# Antibody Fv variants against a Thermococcus DUF1450 domain-containing protein

Target, a DUF1450 domain-containing protein from Thermococcus (possibly a single domain of it): MGKNGCNVFPTAKVCKFCAGERLDDVVSILKRKGYEVSVEGCLGLCAKYDCGNINVIAGKVEISVRNMEELETAVGGGV

Starting Fv: VH: QVQLVQSGAEVKKPGASVKVSCKAFGYTITYHYTHWVRQAPGQGLEWVGWIAGYSGKTNYAQKFQGRVTMTRDTSISTAYMELSRLRSDDTAVYYCARRGDGGPGFAIWGQGTMVTVSS VL: DIQMTQSPSSVSASVGDRVTIACRASESVGNRLNWYQQRPGKAPQLLIYAASKLHSGVPSRFSGSGSGTDFTLTINSLQPEDFATYYCQQIFGSPYTFGGGTKLEIK

Backbone model:
Amino acid sequence: MGKNGCNVFPTAKVCKFCAGERLDDVVSILKRKGYEVSVEGCLGLCAKYDCGNINVIAGKVEISVRNMEELETAVGGGV
Amino acid sequence: QVQLVQSGAEVKKPGASVKVSCKAFGYTITYHYTHWVRQAPGQGLEWVGWIAGYSGKTNYAQKFQGRVTMTRDTSISTAYMELSRLRSDDTAVYYCARRGDGGPGFAIWGQGTMVTVSS
Amino acid sequence: DIQMTQSPSSVSASVGDRVTIACRASESVGNRLNWYQQRPGKAPQLLIYAASKLHSGVPSRFSGSGSGTDFTLTINSLQPEDFATYYCQQIFGSPYTFGGGTKLEIK
């Protein structure tokens, strides 16, 4: 099945408050890894992890990393 | 360890441009954002903008839009801020800064670069 | 732009005093509020991030509180090295504006 119309893409949800200035690059990384990205408000993740981290739900997996280099590694096999 | 080292003080005439450098030691700027903050003598801190090391994208405070250009060279871990059409009220110390690991605060600052604009 | 208003603009206090400094945002910034200390001739130093979290190496006599629009920095039992200027900053949305500063002077 192609990407148009019939597919269910894996979704990544990004906390915009946690990402801060990094948001656009975080979104770009996740899209490059094959996710359809949803930019969200509070995901509840910074109550569990540090709110200065990049906090993402990639598919069903919670990911919390300190910077974009760690994000690249953490989501490398996501699709 | 992690350190930001800025270029030296500059004296400029009105209408000129200045380019301040900020070299990162102990990390590469590729996966980090470099912020620029200025402080006029006896005045408060004023955020100028940021540059993304990864993408080269920039974000400027509106009052600097059209006069400021931020660039970076990831091969030498250096960010730059250029301010054009200088005027006397651009006289300030210009800082580069970066957020720390695990927090949204600017934990890492350069030593500052004094830019003096006078006739 | 989110305006950050600090009060007072200056305060005189003695060693051992408790001082509070207020910061108000023109719209909610959640907990995305930082506090900095700046000594004369030096770069700012981070004290508090996320409104209330103490940066590594900062003495426990410093504390931050508040959320949304109203924030407070408290310094308990002032020490001689605490006489400096203090700034709040929101990092909720660009531009990442600072408050006007509060100069803390020895009485």

Antibody residues are marked heavy or light, and numbering runs sequentially along each chain rather than following an antibody scheme. All structures and binding effects here are computed rather than measured, and may be mistaken.

The site is largely helical, with an acidic stretch at target E21, D24 and D25. In the starting design, heavy Y33, H35, W50 and R99 gather around target E21 together with light Y96, while heavy Y33, Y54 and S55 meet target D25. Heavy Y31 lies against target M68, E69 and E72, and heavy P104 rests on target G52 in a loop. Light R32 and F92 cover target F17.

## Heavy K57R

After heavy K57R, the binder is predicted to match the starting design in affinity. The CDR-H2 lysine only grazes target D24 and D25, and the arginine grazes D24 alone. A positive charge suits this acidic patch in principle, but neither side chain engages it firmly here. The mutation is not kept.

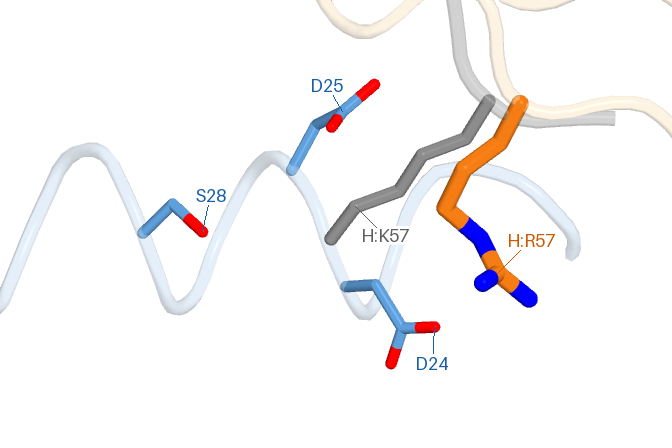
Heavy K57R, with the old side chain in gray, the new one in orange, and target D24, D25 and S28 in blue. Each close-up shows one of several predicted models, with close polar atoms joined by dashes; the description keeps to bonds found in a majority of the models.

## Light F92G

Per the model, light F92G probably leaves recognition of the target intact. The CDR-L3 phenylalanine lies against target F17, whereas glycine makes no lasting contact. Removing a whole ring at little cost suggests that this packing is dispensable. The starting design remains the best so far.

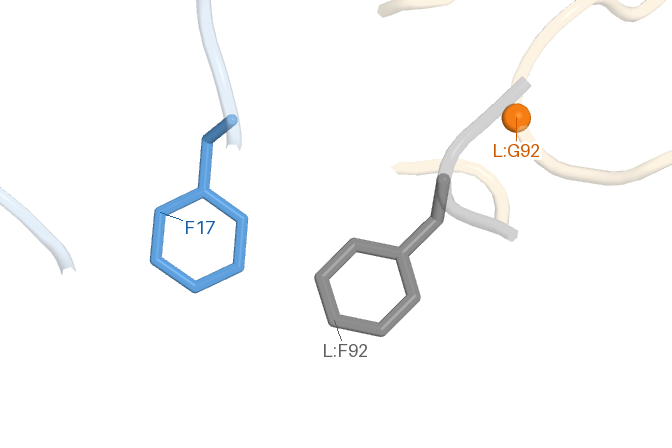
Light F92G beside target F17.

## Light Y96W

According to the prediction, the light Y96W variant binds about as well as the best design so far. The CDR-L3 tyrosine sits against target E21, and the larger tryptophan covers target G20 as well. Heavy K57 also settles against target D24. The added contact brings no clear benefit, so tyrosine stays.

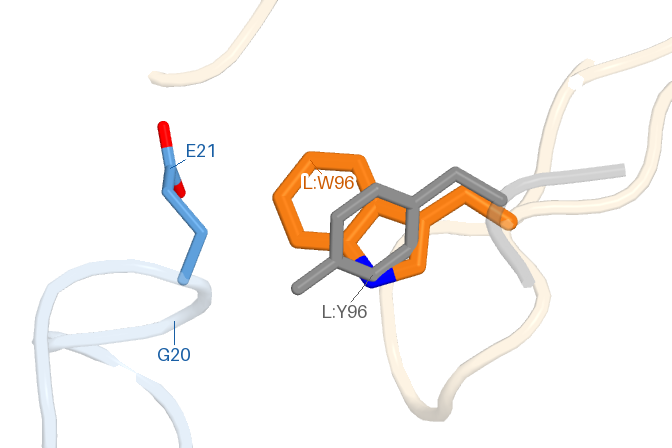
Light Y96W with target G20 and E21.

## Heavy R99W

After heavy R99W, the binder shows a large loss in predicted affinity relative to the best design so far. This CDR-H3 arginine forms a salt bridge with target E21 and a hydrogen bond to the backbone of target G52. It also lies against target R22 despite their like charges.

With tryptophan, the Fv cannot be placed reliably on the target, so there are no new contacts to compare. The lost charge and the bulky ring are both plausible causes. Arginine stays.

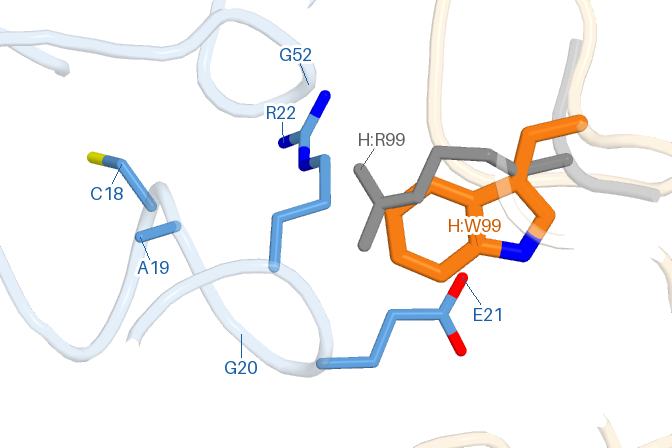
Heavy R99W among target residues including E21, R22 and G52.

## Light R32G

Per the model, light R32G probably impairs recognition severely. The CDR-L1 arginine packs against target F17 and hydrogen-bonds to its backbone, and the glycine variant yields no dependable complex. Removing the side chain likely takes away support for target F17, and it may also loosen the antibody loop. The mutation is dropped.

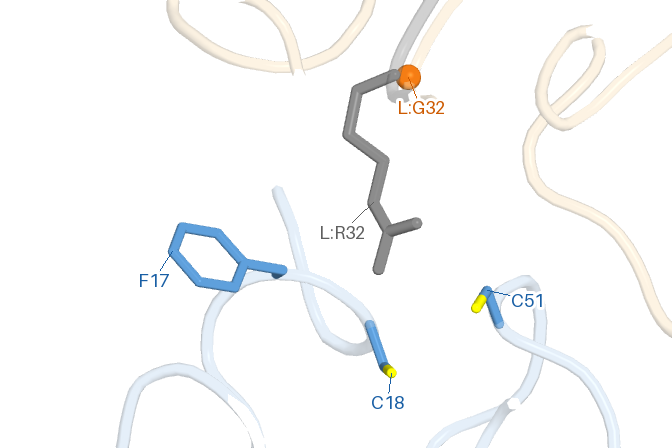
Light R32G with target F17, C18 and C51.

## Light F92Y

The light F92Y variant is predicted to bind much like the best design so far. Tyrosine rests on target F17 as phenylalanine does, and its hydroxyl picks up no hydrogen bond to the target. Together with the glycine result, this suggests a tolerant position. Phenylalanine is retained.

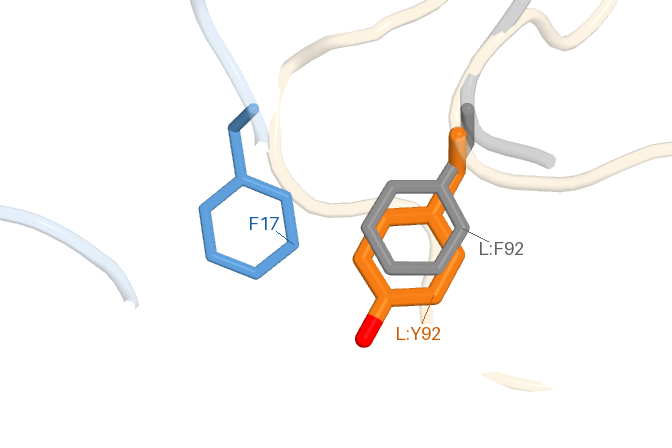
Light F92Y next to target F17.

## Heavy Y54L

After heavy Y54L, computed affinity is on a par with the best design so far. The CDR-H2 tyrosine lies across target D25, I29 and M68 and hydrogen-bonds to target R32 and E72. Leucine keeps only the packing against target D25.

Elsewhere, heavy Y33 gains packing against target D25, and heavy R99 gains packing against target E21 while losing its bond to the target G52 backbone. These shifts may compensate, but the contacts do not clearly explain why so much can be given up. Tyrosine stays.

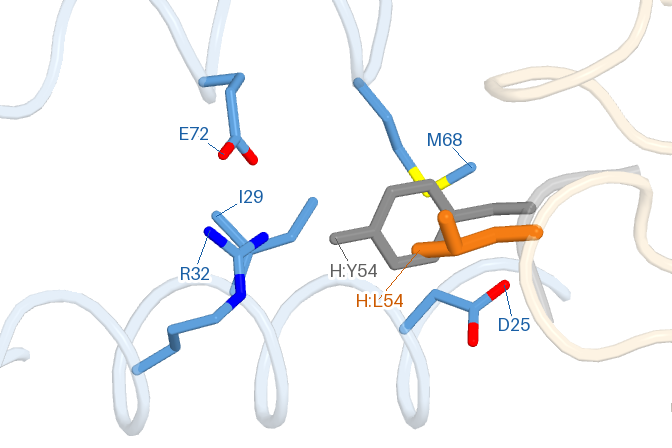
Heavy Y54L with target D25, I29, R32, M68 and E72.

## Heavy R99E

Per the model, heavy R99E probably weakens recognition greatly. Glutamate puts a negative charge where arginine pairs with target E21, and no reliable binding arrangement emerges. Losing the salt bridge is a likely cause, perhaps compounded by repulsion. The nearby positive charge of target R22 apparently offers no rescue, and the mutation is dropped.

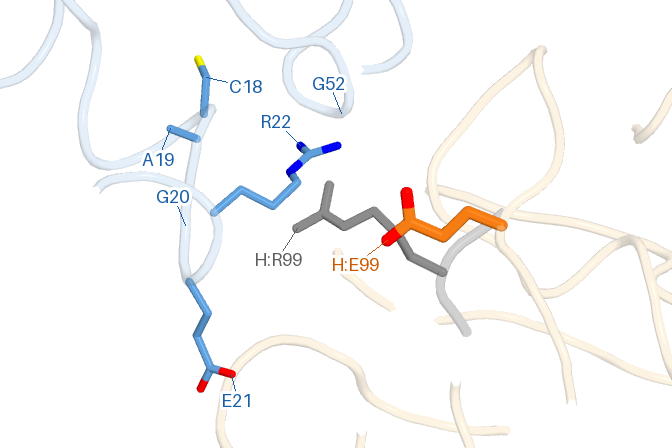
Heavy R99E with the target C18 to R22 segment and target G52.

## Heavy S55K

According to the prediction, the heavy S55K variant binds about the same as the best design so far. The CDR-H2 serine hydrogen-bonds to target D25, while the longer lysine bonds to target S28 instead and forms no salt bridge. This looks like an even exchange of polar contacts, and serine stays.

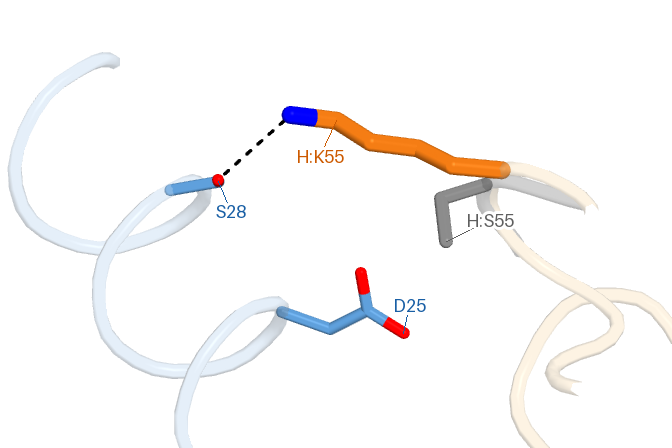
Heavy S55K near target D25 and S28.

## Heavy Y33K

After heavy Y33K, affinity is expected to fall far below that of the best design so far. This CDR-H1 tyrosine packs against target E21, R22 and M68, and hydrogen-bonds to target D25 and the backbone of target E21. The lysine variant has no trustworthy modelled complex.

Although its charge complements the site, a flexible lysine probably cannot replace a ring that supplies both broad packing and well-placed hydrogen bonding. Tyrosine is retained.

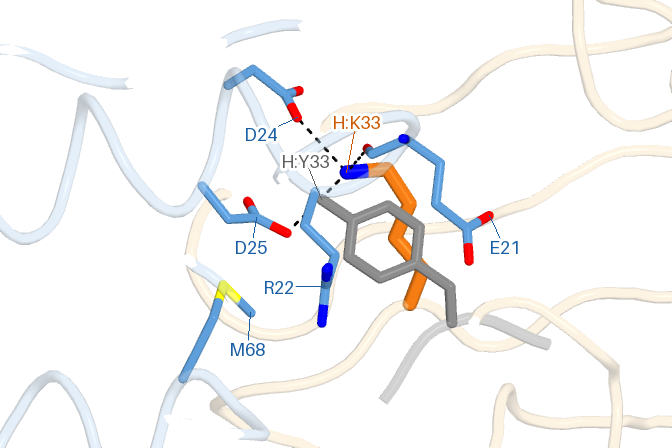
Heavy Y33K with target E21, R22, D24, D25 and M68.

## Heavy A52S

Per the model, heavy A52S probably enhances recognition of the target. Alanine at this CDR-H2 position only brushes target D25, whereas serine hydrogen-bonds to it. A carboxylate can accept several hydrogen bonds, so the gain plausibly comes from adding a donor alongside heavy Y33 and S55 with very little extra bulk. Heavy A52S is carried forward in the best design so far.

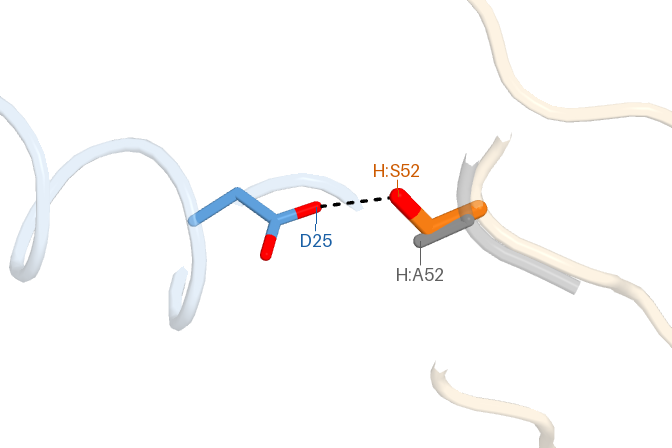
Heavy A52S beside target D25.

## Heavy R99Y

According to the prediction, the heavy R99Y variant binds far worse than the best design so far. Tyrosine packs against target E21 and hydrogen-bonds to it, but the salt bridge is gone, as are the contacts with target R22 and G52. Heavy H35 also loses its hydrogen bond to target E21, and heavy Y54 loses its packing against target M68 and its bond to target E72.

Tryptophan, glutamate and tyrosine all remove the positive charge, which points to the ion pair with target E21 as a likely requirement. Arginine stays.

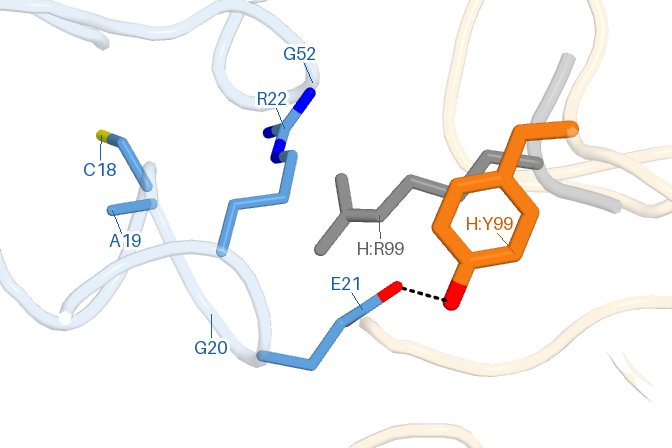
Heavy R99Y and its target surroundings, including E21, R22 and G52.

## Light R32K

After light R32K, modelled affinity is level with the best design so far. Lysine reproduces both the packing against target F17 and the hydrogen bond to its backbone, as suits another long, basic side chain. Light F92 loses its packing against target F17, a contact that already looks dispensable from light F92G. The mutation is not kept.

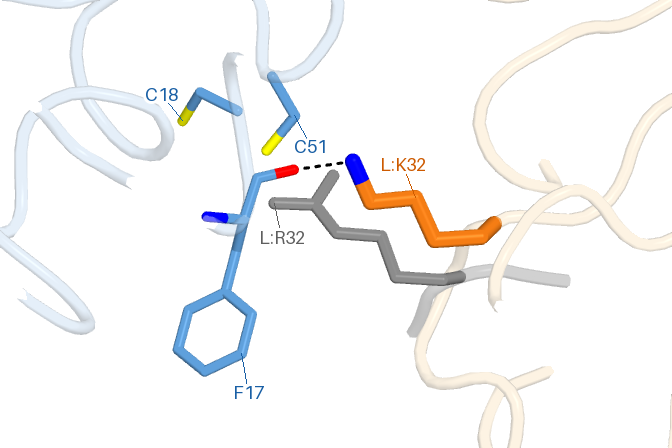
Light R32K near target F17, C18 and C51.

## Light S94Q

Per the model, light S94Q probably improves recognition of the target. The CDR-L3 serine has no persistent target contact, and the longer glutamine just reaches target E21. Light Y96 now hydrogen-bonds to both the side chain and the backbone of target E21. Heavy P104 regains the packing against target G52 seen at the start, while heavy R99 loses its bond to that residue's backbone.

Since the glutamine's own contact is faint, the benefit may be indirect, coming through a better-placed light Y96. Light S94Q joins heavy A52S in the best design so far.

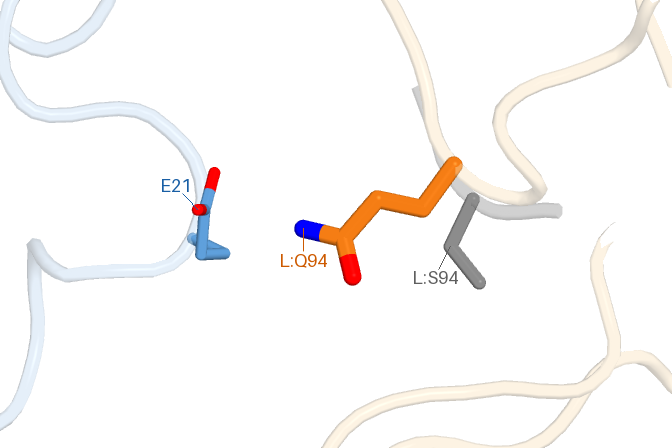
Light S94Q beside target E21.

## Light R32F

The light R32F variant is predicted to bind about as well as the best design so far. Phenylalanine gives up the hydrogen bond to the target F17 backbone but packs against target F17, C18 and C51. With arginine, lysine and phenylalanine all tolerated and glycine not, this position seems to need a sizeable side chain more than a charge. Arginine is retained.

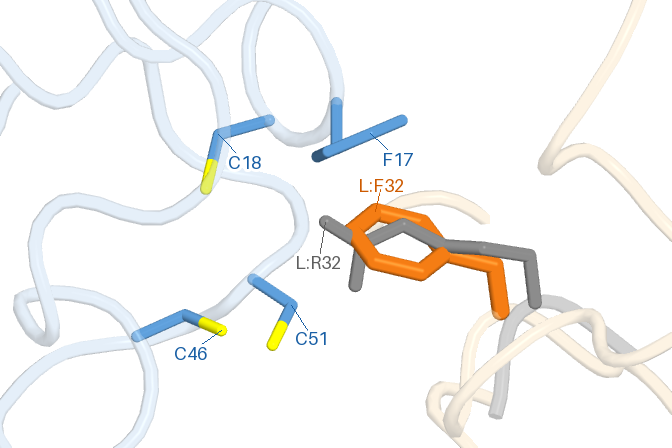
Light R32F with target F17, C18, C46 and C51.

## Heavy G103V

After heavy G103V, the binder shows a predicted gain in affinity over the best design so far. The CDR-H3 glycine skims target D50 and G52, and valine skims only target G52, so direct packing explains little. However, the neighbouring heavy G102 gains a backbone-to-backbone hydrogen bond with target R66, and light Q94 now packs against target E21.

Valine allows fewer backbone conformations than glycine and may hold the loop in a shape that fits the target. The mutation is carried forward.

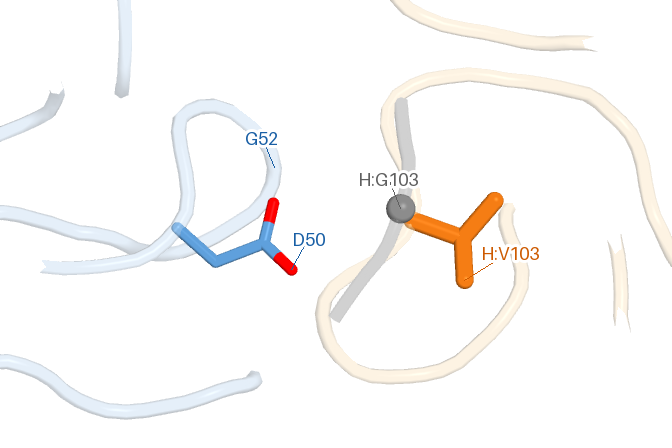
Heavy G103V with target D50 and G52.

## Heavy A52S + heavy G103V + light S94Q

The best design overall combines these three mutations and is predicted to bind far better than the starting Fv.

Final Fv: VH: QVQLVQSGAEVKKPGASVKVSCKAFGYTITYHYTHWVRQAPGQGLEWVGWISGYSGKTNYAQKFQGRVTMTRDTSISTAYMELSRLRSDDTAVYYCARRGDGVPGFAIWGQGTMVTVSS VL: DIQMTQSPSSVSASVGDRVTIACRASESVGNRLNWYQQRPGKAPQLLIYAASKLHSGVPSRFSGSGSGTDFTLTINSLQPEDFATYYCQQIFGQPYTFGGGTKLEIK

Its interface is modelled with confidence. Beyond the contacts already described, heavy K57 forms a salt bridge with target D24, and heavy H32 rests against target N67. Heavy D101 packs against target R66 and hydrogen-bonds to target N67, while light R32 also bonds to the target C51 backbone.

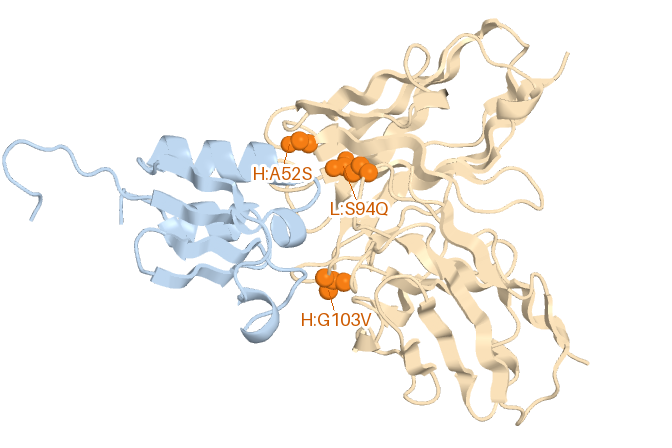
The whole final complex, with the target in pale blue, the Fv in pale orange and the side chains that differ from the start as orange spheres.

## What this target wants from a binder

The predictions favor an interface centred on target E21 and D25. They favor arginine at heavy 99 to pair with target E21, and tyrosine at heavy 33 to span both acids and target M68. Around that core, they prefer a small hydrogen-bond donor at heavy 52, glutamine at light 94 near light Y96, and valine over glycine at heavy 103. Target F17 appears to need a substantial side chain at light 32, either basic or aromatic.

The substitutions tried at heavy 54, 55 and 57 and at light 92 and 96 make little predicted difference, even when they add or remove contacts. The changes to avoid are an aromatic or acidic residue at heavy 99, lysine at heavy 33 and glycine at light 32.